Editing a minibinder against a C-type lectin domain-containing protein

The surface covered by this binder lay along the strands and loops near the start of a C-type lectin domain-containing protein, and took in a patch near the far end of its chain. The 67-residue minibinder paired its fourth strand with the target's backbone and set a helix nearby.

The target sequence was: MFIQLFLVCFLVFAQNANATPVGGYVPINDKEMIFSYSPSTMELQRYQDSLYYFQTIFKGTFFQAMQFCKFHGMELVSIESKDENDFLHEALSKFLTAGDYLFWSSGIKVEPDNRWEWMGTGKPISYFNWLAGQPGNTATERYLELRHLNANREIVYNDQVVTQANYAICEVSIPKTINL

The binder began as: GITVLEVERVAPDGRRTTVYAQRDGDRASLLIVETRPDSDIVLLLAIARLRNVRSDARLRAIAESYL

Folding the sequences together gives this model.
Amino acid sequence: MFIQLFLVCFLVFAQNANATPVGGYVPINDKEMIFSYSPSTMELQRYQDSLYYFQTIFKGTFFQAMQFCKFHGMELVSIESKDENDFLHEALSKFLTAGDYLFWSSGIKVEPDNRWEWMGTGKPISYFNWLAGQPGNTATERYLELRHLNANREIVYNDQVVTQANYAICEVSIPKTINL
Amino acid sequence: GITVLEVERVAPDGRRTTVYAQRDGDRASLLIVETRPDSDIVLLLAIARLRNVRSDARLRAIAESYL
Repeated sequence: MFIQLFLVCFLVFAQNANATPVGGYVPINDKEMIFSYSPSTMELQRYQDSLYYFQTIFKGTFFQAMQFCKFHGMELVSIESKDENDFLHEALSKFLTAGDYLFWSSGIKVEPDNRWEWMGTGKPISYFNWLAGQPGNTATERYLELRHLNANREIVYNDQVVTQANYAICEVSIPKTINL
Repeated sequence: GITVLEVERVAPDGRRTTVYAQRDGDRASLLIVETRPDSDIVLLLAIARLRNVRSDARLRAIAESYL
């Protein structure tokens, strides 16, 4: 009985479908499906209950980076501790070739208090790691840029204008669970 | 309340498929990944968001269908 149930589950998706309907594709009405994304390849890095995608294929504005992450079911990254920063720096160092790399995060300077917040959670940012001389605090530099620099052993922060073309780091959380 | 569950399958070559699933009311989300014992890389296989998932048993059945 239990072996039979396991085999049935294993066989449900034994085959891929290569058929591409032409001119007549109508999805089966699935009252349960809102969104589904199945990438051909997307490699993630894990830190505790977080998974990260390092989007280094194209540079975009802050909103383009945000939309990319959202389209893939993720959010722009939040860095909530020194330990998380250290992990991301090390993971990026193994992933990247030599050079300086700039990434969008979810950090936004929010009016009227001009407080830095992680957009995904709405929480005030409490862990900062500004590049020396930053933030510039200009009226238009309201978006938190992360820098992986050859000269630094950690990810450093810069306030940046929305139109700066940067790479992105996307994040998704794993729900905490114990299968008992 | 919120239900959280995790189901997995380990292939003969050590590849592990894990489905992380969560239900809040009639809404659910699933994150399907593959890992290997000799790598820190996690391969994203699928993300799904659902409505009208009205029981934890239904959530588990859907999660298991990705294995």

Every structure here, and every gain, loss or neutral effect, was estimated by computation rather than measured. Each variant was made from, and compared with, the best design up to that point, called the parent sequence.

The first variant changed isoleucine 41 to glutamine, in a binder loop that rested against target Glu43. The edit was predicted to be advantageous, and it entered the parent sequence. Gln41 kept the contact and added a hydrogen bond to Glu43, so an amide may have suited this acidic neighbour, although contacts also shifted elsewhere.

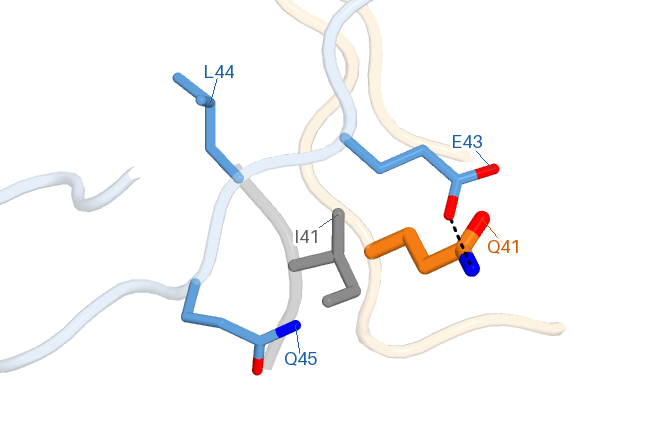
Isoleucine 41 to glutamine, with the old side chain gray, the new one orange, and target Glu43, Leu44 and Gln45 blue. These views use one predicted model apiece and draw its polar contacts as dashes; some don't hold up in repeat predictions, and the text doesn't count them.

Next came alanine 48 to histidine and leucine 50 to phenylalanine, at fourth-strand positions that had touched target Tyr37 and Ile34, respectively. The pair was predicted to be tolerated, with no clear gain, and was not kept. His48 met target Met33 and hydrogen-bonded to Ser36, while Phe50 lay against target Ile28, Glu32 and Met33. Losses elsewhere, including a backbone bond to target Ser40, may have offset these additions.

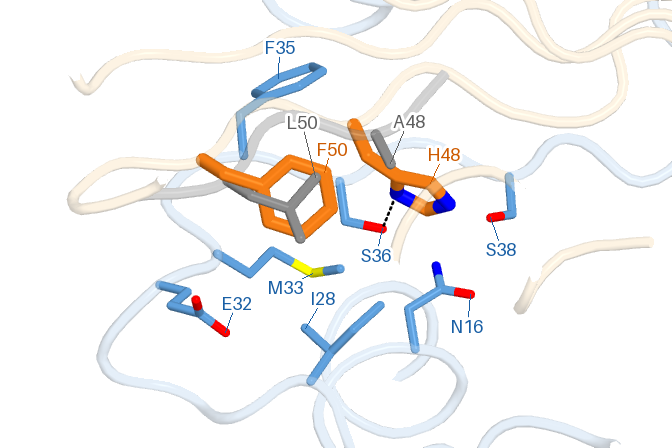
Alanine 48 to histidine and leucine 50 to phenylalanine, near target Ile28, Glu32, Met33 and Ser36.

In the binder's helix, arginine 58 to methionine replaced a residue that formed a salt bridge with target Glu32 and a hydrogen bond to the backbone of target Pro27. This was predicted to be severely damaging. The binder could no longer be placed reliably on the target. Methionine's uncharged side chain could supply neither interaction, which was a plausible cause.

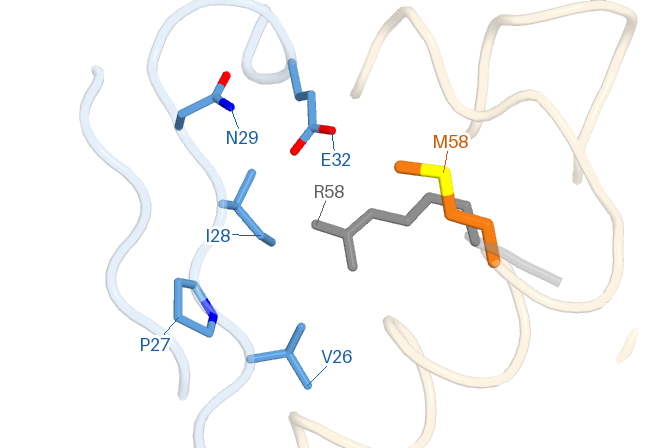
Arginine 58 to methionine, beside target Pro27, Ile28 and Glu32.

Arginine 51 to methionine, in the fourth strand, was paired with tyrosine 66 to phenylalanine, in the helix. Arg51 had bonded backbone to backbone with target Met33 and touched Phe35, and Tyr66 had leaned on target Tyr37. The combination was predicted to be damaging. Met51 retained both partners, while Phe66 lay against target Val26 instead. The lost charge or the altered helix contact could have been responsible.

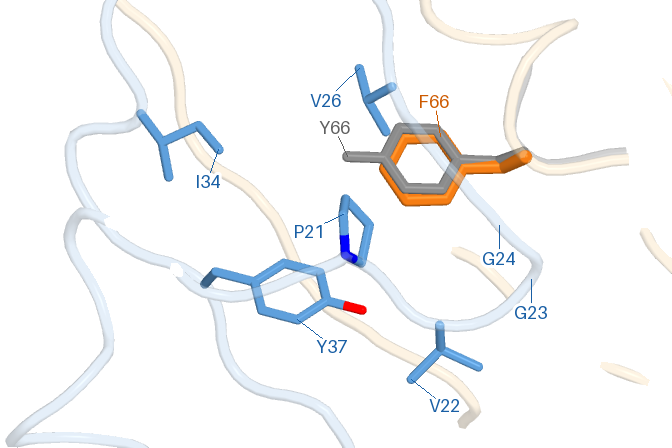
Tyrosine 66 to phenylalanine, with target Pro21, Val26, Ile34 and Tyr37.

Arginine 51 to tyrosine altered only the binder position beside target Met33 and Phe35. The prediction was that this would be highly damaging. Tyr51 kept the backbone bond and touched target Tyr25 and Met33, but left Phe35, and the strand lost its contacts with target Ser40. A rigid, neutral ring may have been a poor substitute for a flexible, charged chain.

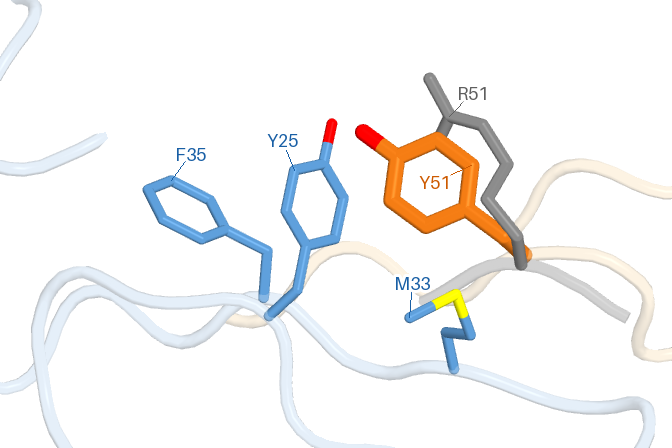
Arginine 51 to tyrosine, among target Tyr25, Met33 and Phe35.

At the binder's last position, leucine 67 to glutamate replaced a residue that only grazed target Gly23 and Gly24. It was predicted to be strongly damaging. Glu67 found no lasting partner, and the fourth strand lost backbone bonds to target Ser38 and Ser40. The local contacts did not explain so large an effect.

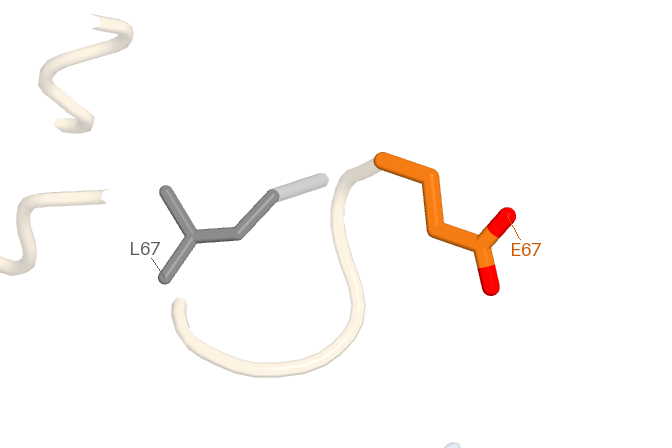
Leucine 67 to glutamate, with the old binder overlaid on the new pose and no target residue near enough to draw.

The next variant combined glutamine 41 to isoleucine, restoring the original loop residue, with alanine 48 to isoleucine. Gln41 had hydrogen-bonded to target Glu43, and Ala48 had touched target Tyr37. Together the edits were predicted to be advantageous, and this became the parent sequence. Ile41 still touched Glu43, Ile48 settled against target Met33, and binder Tyr20 gained a hydrogen bond to target Arg46. Isoleucine favors strands and offers more nonpolar surface than alanine, which may have suited the site beside Met33.

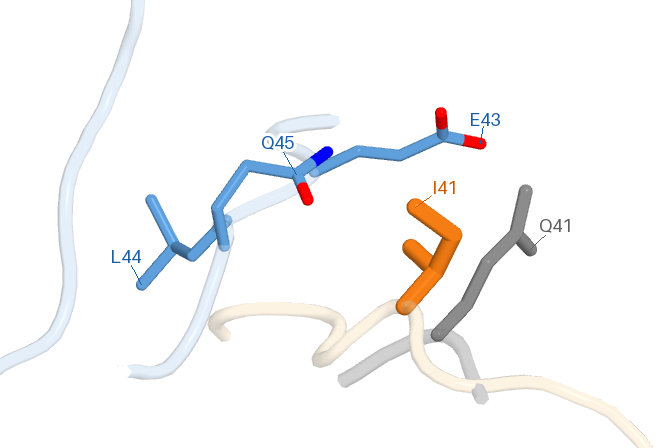
Glutamine 41 to isoleucine, next to target Glu43, Leu44 and Gln45.

Arginine 49 to lysine and arginine 51 to alanine followed, both in the fourth strand. Arg49 had paired with the backbone of target Ile34 and Phe35, while its side chain touched Phe35 and hydrogen-bonded to the backbone of target Gly73. Arg51 now contacted target Lys31, Glu32 and Ile34. This variant was predicted to be very damaging. The backbone pairing survived, but the side-chain bonds to Gly73 and Lys31 disappeared, and either loss could have mattered.

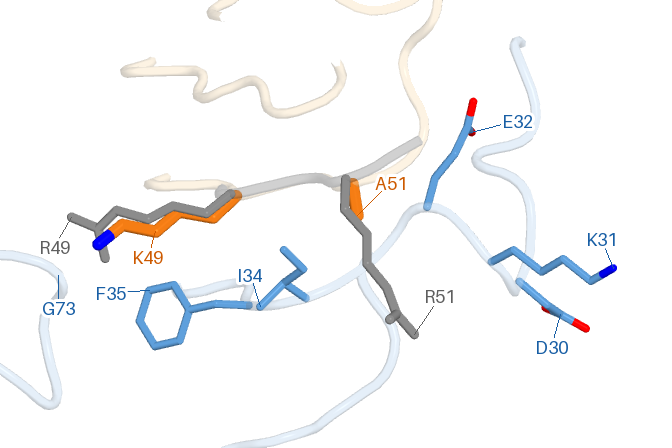
Arginine 49 to lysine and arginine 51 to alanine, with target Lys31, Glu32, Ile34, Phe35 and Gly73.

Leucine 31 to phenylalanine, in the binder's third strand, came with leucine 50 to arginine. Leu31 had nestled against target Leu51 and Ile174, and Leu50 against target Ile28, Glu32 and Met33. A severely damaging effect was predicted. No dependable arrangement of the complex emerged. Extra bulk at one nonpolar contact, or a charge at the other, might have spoiled the fit.

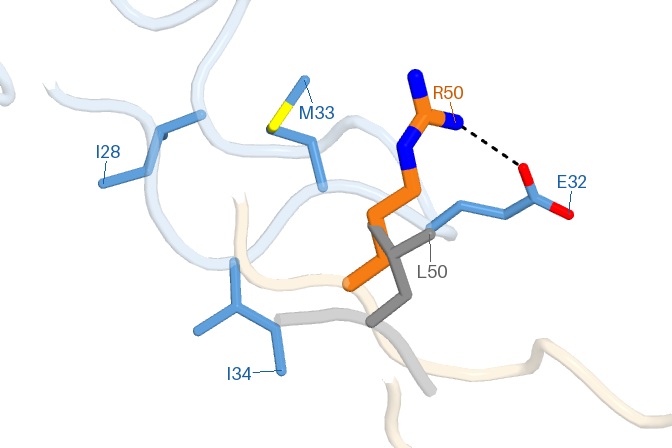
Leucine 50 to arginine, near target Ile28, Glu32, Met33 and Ile34.

Leucine 50 to arginine was then made alone, again replacing the side chain against target Ile28, Glu32 and Met33. It was predicted to be damaging, though less so than the pair, suggesting that binder Phe31 had added harm. Arg50 formed salt bridges with target Asp30 and Glu32 but left Ile28, and hydrogen bonds vanished elsewhere. The new charge pairs apparently did not repay the loss of leucine's fit.

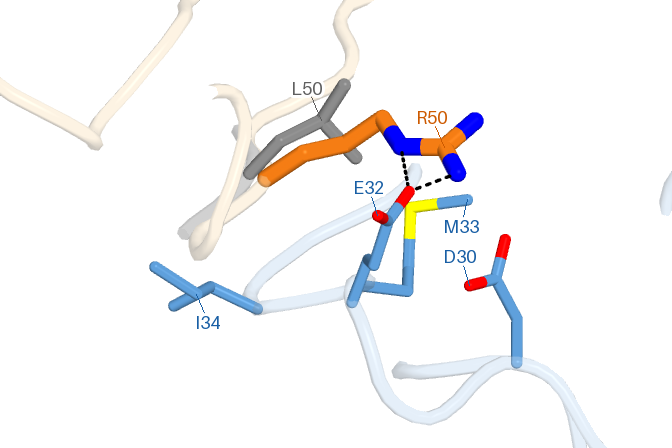
Leucine 50 to arginine, with the old binder overlaid on the new pose, beside target Asp30, Glu32 and Met33.

Alanine 46 to isoleucine enlarged a fourth-strand residue that sat against target Ser38. This edit was predicted to be highly damaging, and it left the binder's placement uncertain. There may have been room for a methyl group but not for a branched side chain.

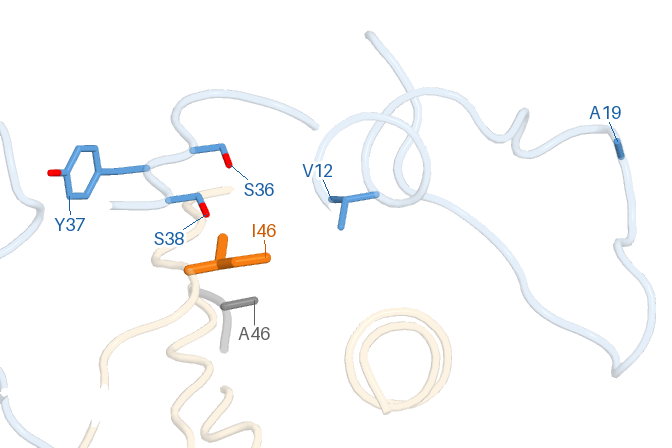
Alanine 46 to isoleucine, alongside target Ser36, Tyr37 and Ser38.

In the loop after that strand, asparagine 52 to lysine changed a residue that hydrogen-bonded to the backbone of target Lys31. The edit was predicted to be tolerated, making little difference, and the parent sequence stayed as it was. Lys52 merely brushed target Lys31 and Glu32, so the original bond probably contributed little.

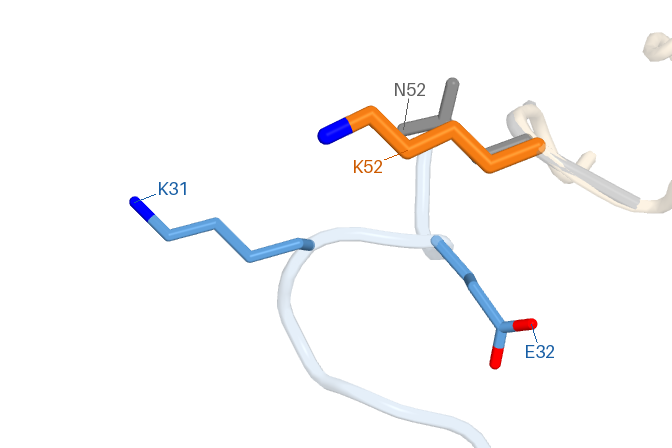
Asparagine 52 to lysine, by target Lys31 and Glu32.

Another variant joined leucine 45 to methionine with serine 65 to methionine. In the fourth strand, Leu45 had only skimmed target Ala19 and Tyr37 through Pro39. In the helix, Ser65 had made a backbone bond with target Val22 and touched Val26. The two were predicted to be strongly damaging together. Met45 remained peripheral, while Met65 switched to target Pro21 and Pro27. The helix may have been disturbed, but neither edit was tried alone.

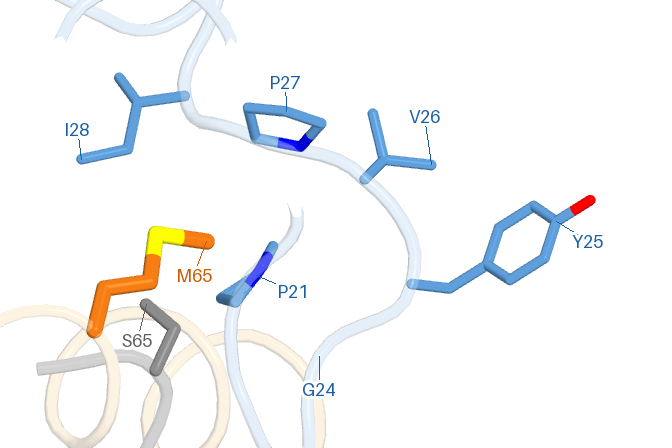
Serine 65 to methionine, with target Pro21, Val26, Pro27 and Ile28.

Arginine 49 to isoleucine replaced the binder side chain that lay on target Phe35 and reached the backbone of Gly73. It was predicted to be very damaging. Ile49 preserved the strand pairing and touched target Ile34 and Phe35, but lost Gly73. Nonpolar contact seemed unable to replace arginine's long reach and charged tip.

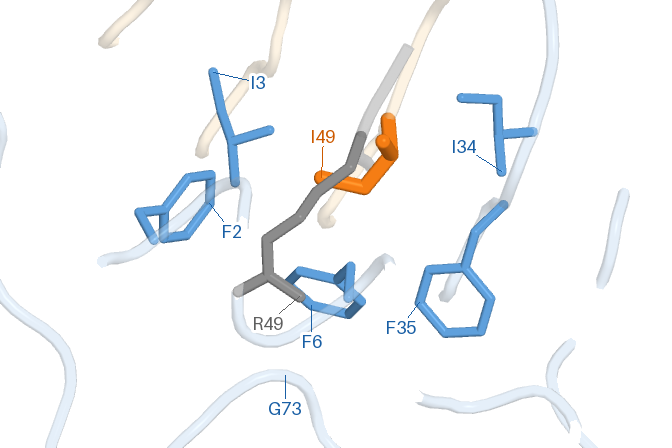
Arginine 49 to isoleucine, near target Ile34, Phe35 and Gly73.

Near the binder's beginning, isoleucine 2 to glutamate accompanied valine 4 to histidine. Ile2, in a loop, had no consistent partner, while Val4, in the first strand, touched target Pro175 and Lys176. The predicted effect was severely damaging. Glu2 stayed unengaged, and His4 added hydrogen bonds to target Lys176 and Thr177. However, binder Tyr20 lost its bond to target Arg46, and binder Val42 its packing against target Leu44, which may have outweighed the local gains.

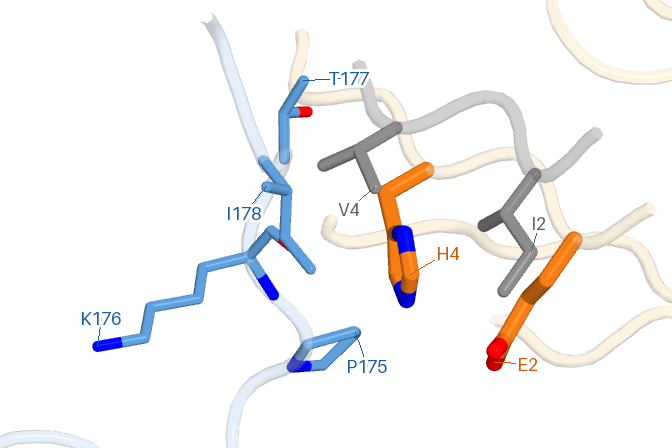
Isoleucine 2 to glutamate and valine 4 to histidine, with target Pro175, Lys176 and Thr177.

Glutamine 22 to histidine, in the second strand, was combined with arginine 58 to leucine. Gln22 had touched target Pro175, and Arg58 had bonded to target Pro27 and Glu32. This pair was predicted to be highly damaging. His22 kept its contact, but Leu58 only grazed target Val26 and Ile28, and the binder shifted position. Given the earlier methionine variant at 58, losing the arginine was the likelier cause, though a role for His22 remained possible.

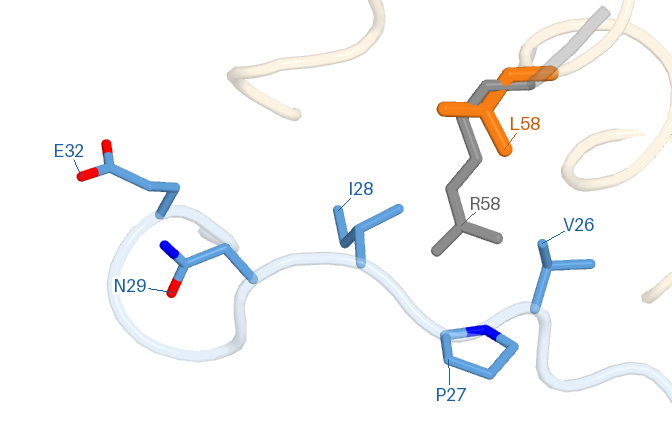
Arginine 58 to leucine, beside target Val26, Pro27, Ile28 and Glu32.

Arginine 49 to tyrosine put a ring at the binder position that engaged target Ile34, Phe35 and Gly73. It was predicted to be strongly damaging. Tyr49 retained the backbone pairing and even a hydrogen bond to Gly73, although it no longer packed against that glycine, and binder Ile47 lost contact with target Phe35. That hydrogen bond therefore seemed insufficient without arginine's particular shape and charge.

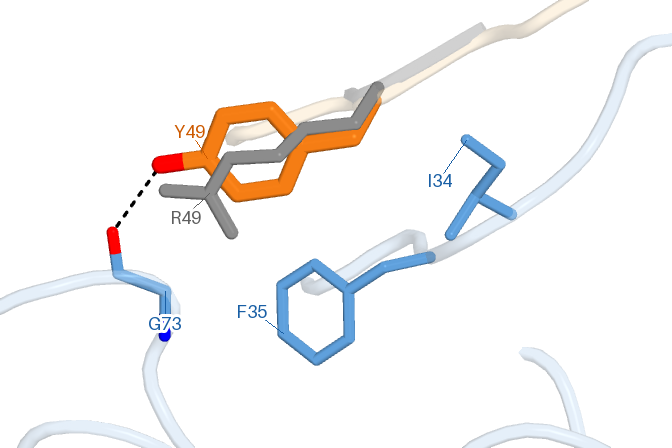
Arginine 49 to tyrosine, among target Ile34, Phe35 and Gly73.

The best design overall was the variant that combined glutamine 41 to isoleucine with alanine 48 to isoleucine: GITVLEVERVAPDGRRTTVYAQRDGDRASLLIVETRPDSDIVLLLAIIRLRNVRSDARLRAIAESYL

Because position 41 had returned to its original residue, this design differed from the start only by alanine 48 to isoleucine. That comparison isolated the edit, which was predicted to be highly advantageous, and the interface was modelled with confidence. Gln41 was never tried alongside Ile48.

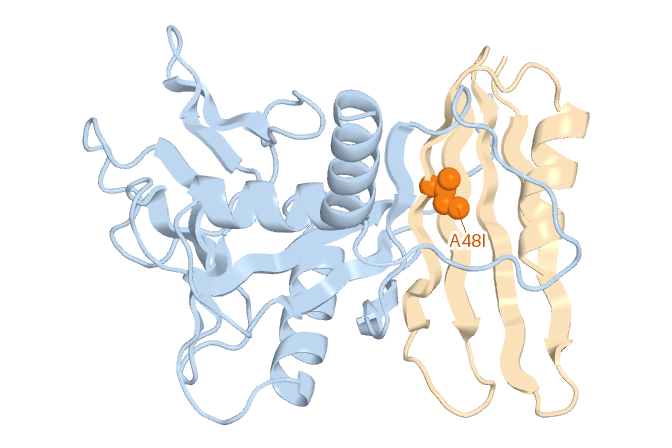
The whole final complex, with the target pale blue, the binder pale orange, and the side chain that differs from the start as orange spheres.

For this target, the predictions favored a binder strand paired with the target's backbone at intervals from Glu32 to Leu44. Along that binder strand, they favored a small alanine at 46, a branched, nonpolar isoleucine at 48 against target Met33, and leucine at 50 against target Ile28. They also favored arginine at binder positions 49, 51 and 58, reaching target Gly73, Lys31 and Glu32, respectively. Nonpolar binder residues Val42, Leu44 and Ile47 supplied further packing but were never varied, while binder Val4, Tyr20 and Leu31 covered the patch around target Ile174 and Pro175.

The predictions left some freedom at binder loop positions 41 and 52. They went against replacing those arginines, adding branched bulk at 46, placing a positive charge at 50, or ending the chain with glutamate. They also disfavored variants that gained hydrogen bonds or salt bridges locally while giving up packing at target Ile28 or Leu44.